The target is a bacterial HEPN domain-containing protein. Its binding site spans helices and a neighboring loop, combining a hydrophobic patch with many charged side chains.

Target sequence: MKKTEKVVELIKVIKRDKVVPLKVHLAFRPIFNIDCYREAVLHRFIDLCEGALTLLKSGNHVAAVVSARAAQESFAVIAYLSFKLEAFEKDHDLAELLNTMHRLSIGWKGDEEFPEMINVLTCIDKVSKTLDPEFRNIYNILSESAHPNYQGVLGAYSTPNHDTKEVVMGISPKSDERLSNLVVTTIQVCALLFEHIQEEFETRMNIALDICIDLHEQGKLSEVFYAK

The binder is a 122-residue nanobody that starts as: QVQLQESGGGLVQAGGSLRLSCAASGSLDNILYEGWYRQAPGKEREFVATIRVFGRTLYADSVKGRFTISRDNAKNTVYLQMNSLKPEDTAVYYCAVVIRSRRLRGDDYAYWGQGTQVTVSS

Co-folded model of the target and the binder:
Amino acid sequence: MKKTEKVVELIKVIKRDKVVPLKVHLAFRPIFNIDCYREAVLHRFIDLCEGALTLLKSGNHVAAVVSARAAQESFAVIAYLSFKLEAFEKDHDLAELLNTMHRLSIGWKGDEEFPEMINVLTCIDKVSKTLDPEFRNIYNILSESAHPNYQGVLGAYSTPNHDTKEVVMGISPKSDERLSNLVVTTIQVCALLFEHIQEEFETRMNIALDICIDLHEQGKLSEVFYAK
Amino acid sequence: QVQLQESGGGLVQAGGSLRLSCAASGSLDNILYEGWYRQAPGKEREFVATIRVFGRTLYADSVKGRFTISRDNAKNTVYLQMNSLKPEDTAVYYCAVVIRSRRLRGDDYAYWGQGTQVTVSS
Repeated sequence: MKKTEKVVELIKVIKRDKVVPLKVHLAFRPIFNIDCYREAVLHRFIDLCEGALTLLKSGNHVAAVVSARAAQESFAVIAYLSFKLEAFEKDHDLAELLNTMHRLSIGWKGDEEFPEMINVLTCIDKVSKTLDPEFRNIYNILSESAHPNYQGVLGAYSTPNHDTKEVVMGISPKSDERLSNLVVTTIQVCALLFEHIQEEFETRMNIALDICIDLHEQGKLSEVFYAK
Repeated sequence: QVQLQESGGGLVQAGGSLRLSCAASGSLDNILYEGWYRQAPGKEREFVATIRVFGRTLYADSVKGRFTISRDNAKNTVYLQMNSLKPEDTAVYYCAVVIRSRRLRGDDYAYWGQGTQVTVSS
């Protein structure tokens, strides 16, 4: 608990309260929009991390699991975007980068007025492949306890006594230990992974800015983005 | 922490040249944006030119081919060479920089000079 709280406090120091665009040139607008979105997701991630730990301290174990799962999803979105910035560094495909950003930020399933959403499992699986091989397994375990199924209902809130034929309702000491460890481990892993990738993300953003300048000078900066 | 001082403005006839300087005091880490802006009377402040840390440049369409931005890293100074000046270039010229601190707090900081007047007469 205390180590995890300290890592979350460290990340809070990194977040920004405002993003400052000088409106230097329209060529920088794509990267400014990504910077704003990433910062908004980081604020969401921090809030969910703190919320999960507070709920756990209050004995609200399943609510803490729901918050921890949402925090893990938020980290995965940031990591996925970092991967797409790396791909942009290599292929200079601004249209693909912006399509990814739009699908992450405003994508919607089953509504033709919006771009097709990116499945969060795509982001989770990318983290598993590139950063932490257990990341998807943690997500699956969180999901089992977050949904109204066995692990989230009877497995969490009941303890049968086969000798007395009684069923005791509420979080047992064993369920408390299991769910508490799941929440704390999830938040700690995500926070440490964020700390690990933050400098890399900033480097990729700066490279992306320079690539956008190159694309503008080549006449390849899409008129589609400026026309919209 | 960072102070920007413009110099080199003045009165010049159309077709003439001026060189603006922006000297920075302090350390400039992690520059996001650096360059020149201008504001004519009764108009909004507009972008003129920017230079990136590795030398890439961008210009407003209205000054492209006439103005050149450059940097002397040893003097921590950014220059704007203005050639073929027109009466429409008459404005107060500002230099600006946005930096992102890489220490424990990652806030963005914007710094502006006080401005230097450029007047181009017919």

Every structure and effect on binding here comes from computation, not experiment. Numbering runs sequentially along each chain, without an antibody scheme. Each design modifies the current lead, the best nanobody so far.

If we introduce R56->V + R100->T, should the binder improve? No, expect a steep decline. In the starting nanobody, R56 in CDR2 forms salt bridges with target D210 and D214, and R100 in CDR3 with target D35 and E202. The variant has no reliable pose, but neutral replacements cannot preserve those charge pairs.

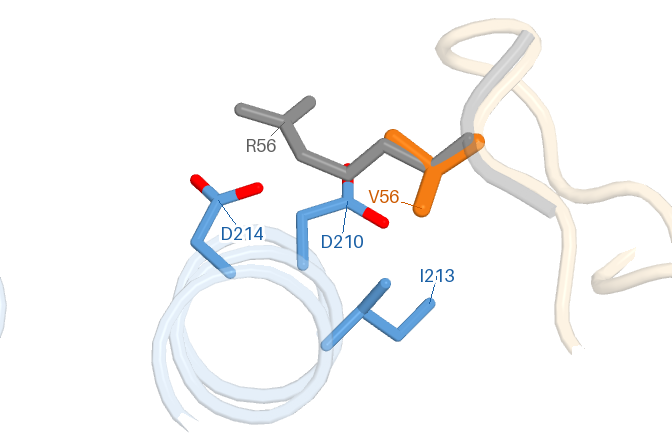
R56->V overlaid on the earlier pose near target D210, I213 and D214, with the old side chain gray, the new one orange and target residues blue. These views use one predicted model apiece and draw its polar contacts as dashes; the text goes by what most predictions agree on, which may be fewer bonds.

How does R52->F + L58->V affect binding? The predicted impact is strongly negative. Both CDR2 residues rest against target F28 and I213, and R52 also hydrogen-bonds to target N206 and pairs with D210. Phenylalanine lacks that polar chemistry and valine has less reach, though their actual placement is uncertain.

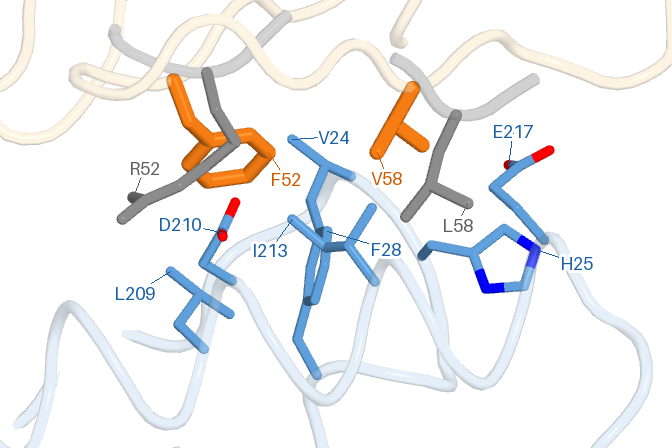
R52->F + L58->V with target H25, F28, D210 and I213.

Should R56->K + V98->Y + S101->I go into affinity maturation? No, it is predicted to undermine binding. Lysine keeps the charge facing target D210 and D214. In CDR3, V98 touches target L22, while S101 has no steady partner. Without a dependable pose, the contacts cannot explain the loss.

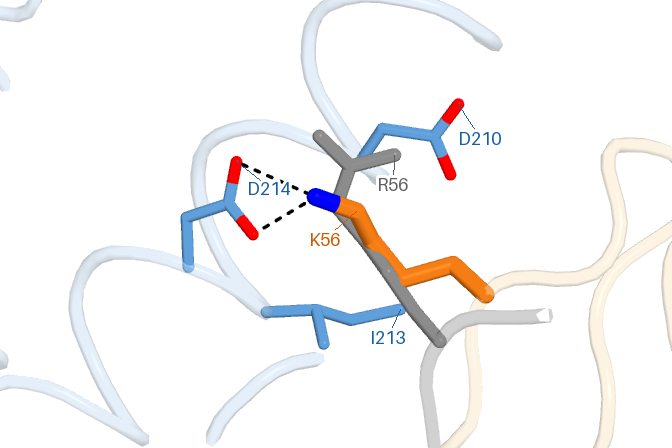
R56->K with target D210, I213 and D214.

Would T57->H + D108->N improve the binder? No, expect a decline. T57 in CDR2 only grazes the target, whereas D108 in CDR3 pairs with target R16, despite lying near target D35. Losing that salt bridge may outweigh any relief from repulsion, but the new arrangement is unresolved.

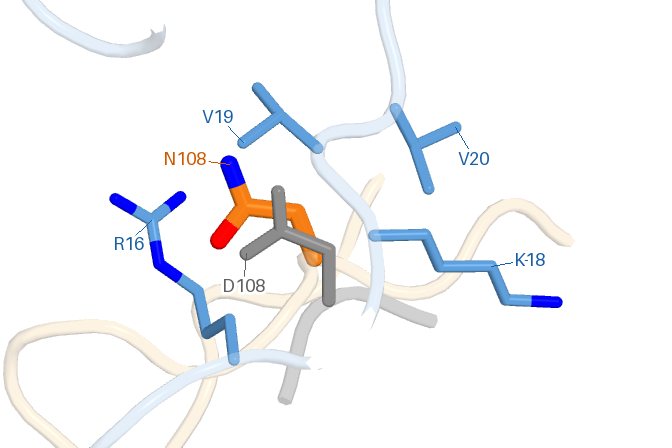
D108->N overlaid on the earlier pose near target R16, K18, V19 and V20.

What is the impact of I31->K + R100->Y? Modelled binding is much worse. I31 in CDR1 has no stable contact, while tyrosine cannot reproduce R100's salt bridges to target D35 and E202. No clear pose emerges. Both replacements of R100 accompany large losses, which suggests its charge matters, although neither is tested alone.

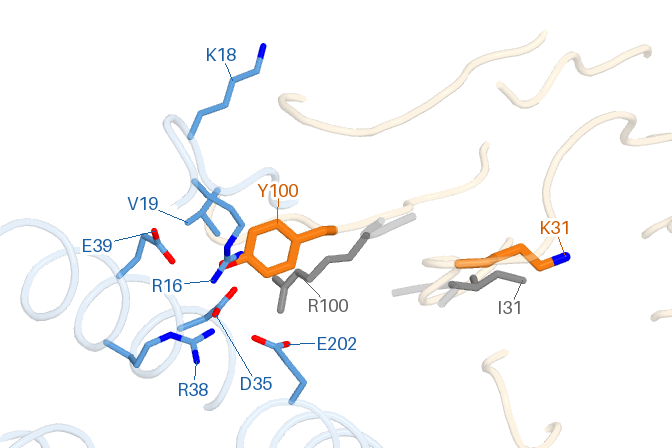
I31->K + R100->Y overlaid on the earlier pose near target R16, D35 and E202.

Is T50->S + T57->V worth carrying forward? No, it is expected to weaken binding sharply. In CDR2, T50 lies against target F28, and T57 skims target I213 and E217. Serine may give up useful methyl packing, but this variant cannot be placed reliably enough to tell.

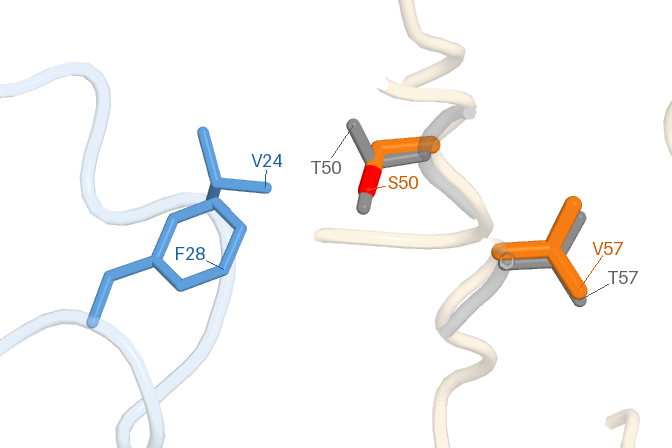
T50->S + T57->V overlaid on the earlier pose near target V24 and F28.

Should we expect a gain from L58->Y + R102->S? No, expect a large drop. L58 sits among target H25, F28, I213 and H216, and R102 in CDR3 pairs with target E199. With no trustworthy pose, crowding by tyrosine and a poorer reach from serine are both possibilities.

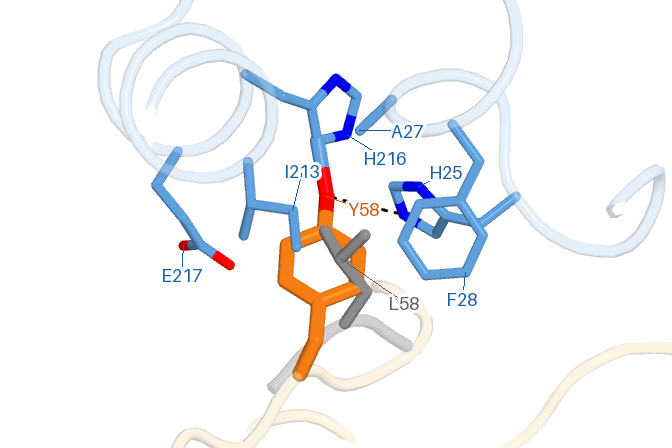
L58->Y with target H25, F28, I213 and H216.

How would we describe the effect of I31->V + R102->D? Strongly negative, by prediction. Binder I31 has no steady contact to lose, but aspartate puts a negative charge where R102 meets target E199. Repulsion is plausible, though the variant's position is uncertain.

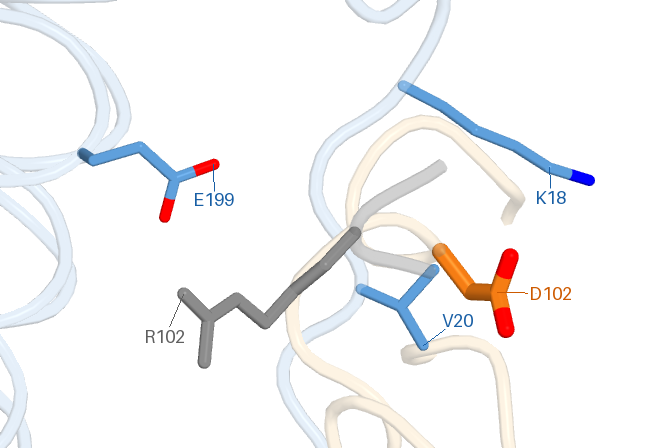
R102->D overlaid on the earlier pose with target K18, V20 and E199.

Does Y33->F + A96->L belong in affinity maturation? Yes, it is predicted to boost binding and becomes the current lead. Y33 in CDR1 contacts target L22, V24 and F28, and phenylalanine keeps the latter two. Binder D108 also gains contact with target V19. Shedding a hydroxyl may suit the hydrophobic patch, while position 96 in CDR3, without a steady contact before or after, could act indirectly.

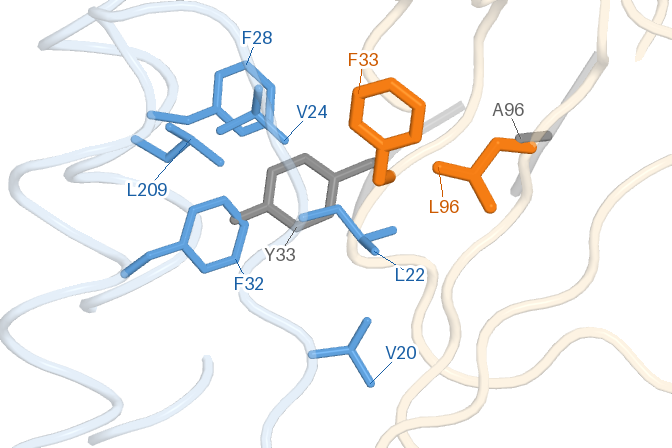
Y33->F + A96->L with target L22, V24, F28 and F32.

If we add Y59->R + R105->F + D108->L, should the binder improve? No, expect a major decline. Y59 in CDR2 and R105 in CDR3 make little or no contact. D108, however, pairs with target R16 and hydrogen-bonds to the target backbone at K18 and V20. There is no convincing new pose, but as with asparagine, losing the acidic side chain is a reasonable suspect.

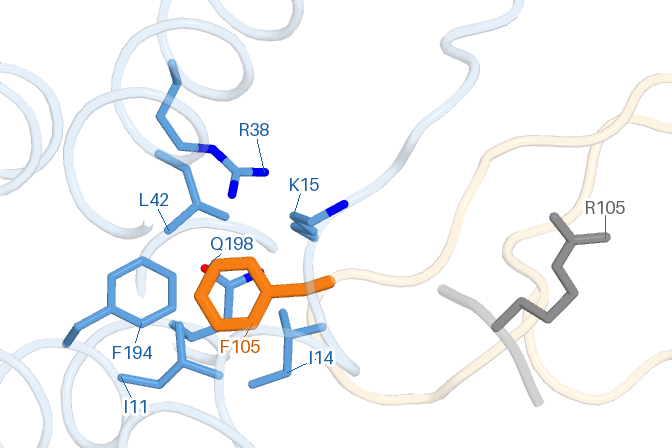
R105->F overlaid on the earlier pose near target I14, K15 and Q198.

What does R56->K + V98->Y do to binding? The predicted effect is positive, making this the current lead. K56 keeps the salt bridge to target D214 but loses the one to D210. Y98 retains contact with target V20 and trades L22 for F32, which binder L32 now touches too. Better coverage of the hydrophobic patch may explain the gain. The earlier loss with this pair could reflect either the accompanying S101->I or the different background.

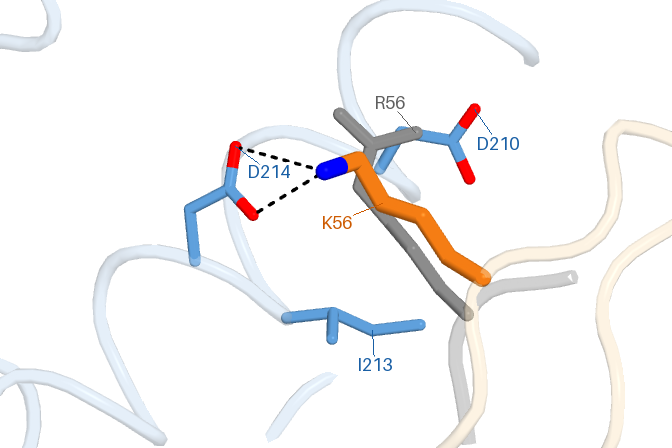
R56->K beside target D210, I213 and D214.

Should we keep R102->Y + D107->G + A110->T? No, this CDR3 set is predicted to hurt binding. Y102 settles against target Q198, E199 and E202, where arginine makes only glancing contact. However, G107 gives up aspartate's contacts with target D17 and K18, and T110 loses a faint touch on target V20. Binder L32 and F33 also lose packing against the target's phenylalanines, which may outweigh the added contacts.

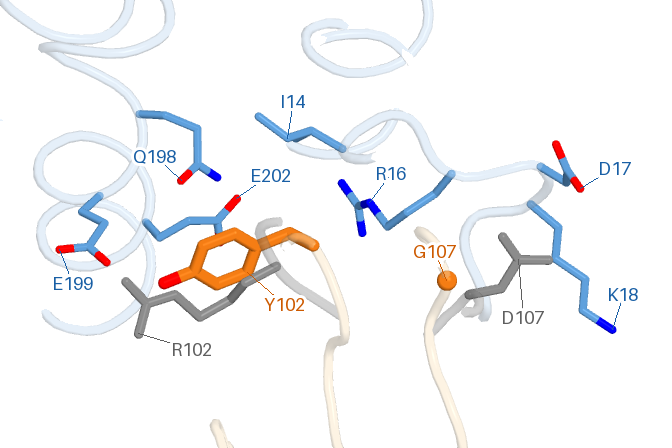
R102->Y + D107->G with target D17, K18, Q198, E199 and E202.

Would S101->I + R102->Y make a better binder? No, expect a decline. Y102 makes fuller contact than arginine with target I14 and E202, but I101 loses serine's light touch on target R16, and binder D107 stops packing against target D17. A branched isoleucine may alter the loop's shape, though its effect is not isolated.

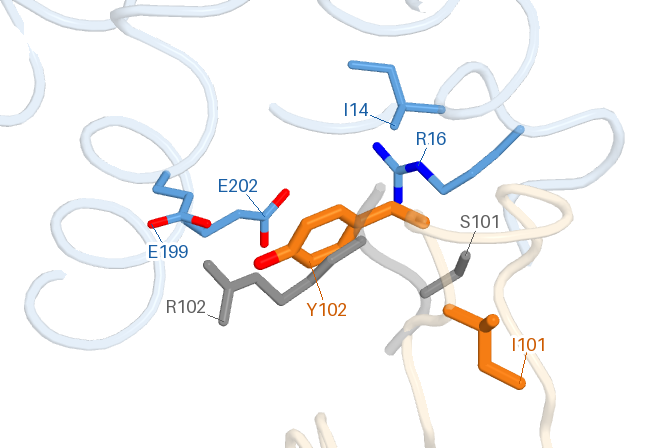
S101->I + R102->Y with target I14, R16, E199 and E202.

How does F54->R + R103->G + L104->G change binding? It is expected to help, and becomes the current lead. In CDR2, R54 keeps phenylalanine's contact with target N206 and adds a salt bridge to D210, a natural match for this acidic helix. The CDR3 positions only brush the target around V13 and I14, before and after. The new charge pair, a more flexible loop, or both could be responsible.

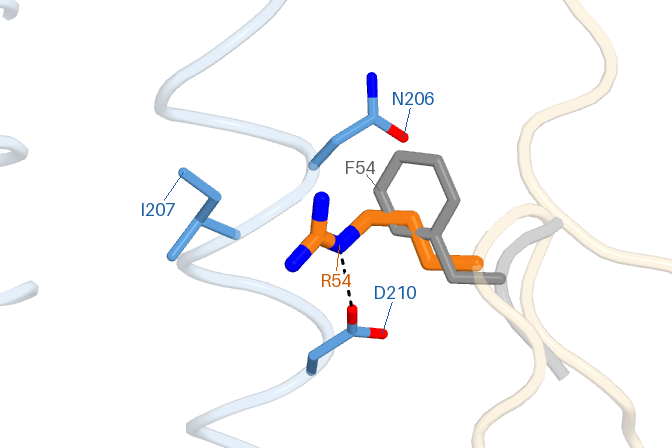
F54->R with target N206, I207 and D210.

Should L32->V + S101->I go forward? No, it is predicted to weaken binding. Shortening L32 in CDR1 removes its packing against target F32, leaving a marginal contact with target L209. I101 also engages target R16 less than serine does. Either loss could matter.

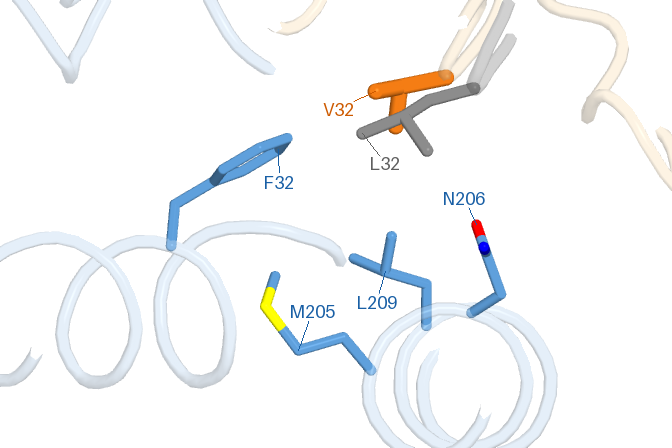
L32->V with target F32, M205, N206 and L209.

If we introduce R102->Y + D107->G, should the binder improve? Yes, improvement is expected, and this becomes the current lead. Y102 exchanges arginine's salt bridge to target E199 for packing against target I14 and R16 and hydrogen bonds to Q198 and E202. G107 gives up contacts with target D17 but removes a negative charge beside it, while binder G103 and G106 gain backbone hydrogen bonds to target V13 and D17, respectively. Unlike the earlier design with this pair, this one keeps A110 and carries R54, G103 and G104, so context probably matters.

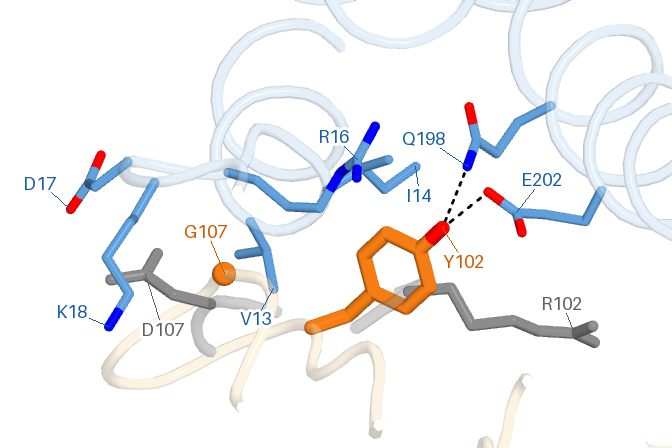
R102->Y + D107->G with target V13, I14, R16, D17, Q198 and E202.

That design is the best overall, with a confidently modelled interface and far better predicted binding than the start. It carries Y33->F + F54->R + R56->K + A96->L + V98->Y + R102->Y + R103->G + L104->G + D107->G.

Final sequence: QVQLQESGGGLVQAGGSLRLSCAASGSLDNILFEGWYRQAPGKEREFVATIRVRGKTLYADSVKGRFTISRDNAKNTVYLQMNSLKPEDTAVYYCLVYIRSYGGRGGDYAYWGQGTQVTVSS

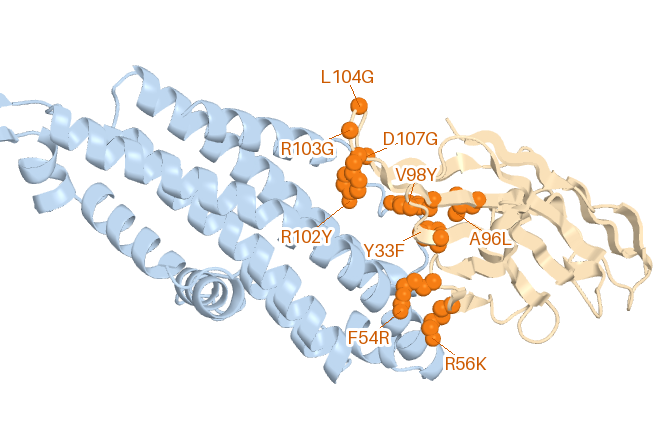
The final complex, with the target pale blue, the binder pale orange and side chains that differ from the start as orange spheres.

The predictions favor a hydrophobic center flanked by matched charges. Binder L32, F33, T50 and Y98 cover the patch formed by target V20, V24, F28 and F32, with binder L58 alongside on target H25 and I213. Positive side chains at binder positions 52, 54, 56 and 64 meet target D210, D214 and E217. In CDR3, R100 pairs with target D35 and E202, and D108 with target R16. Tyrosine at binder position 102 is favored only in the design with a glycine-rich loop.

They disfavor designs that neutralize binder R52, R56, R100 or D108, shrink L32 or T50, resize L58, or place isoleucine at 101 or aspartate at 102. Because every replacement comes with others, these preferences are firmest for the combinations in which they appear.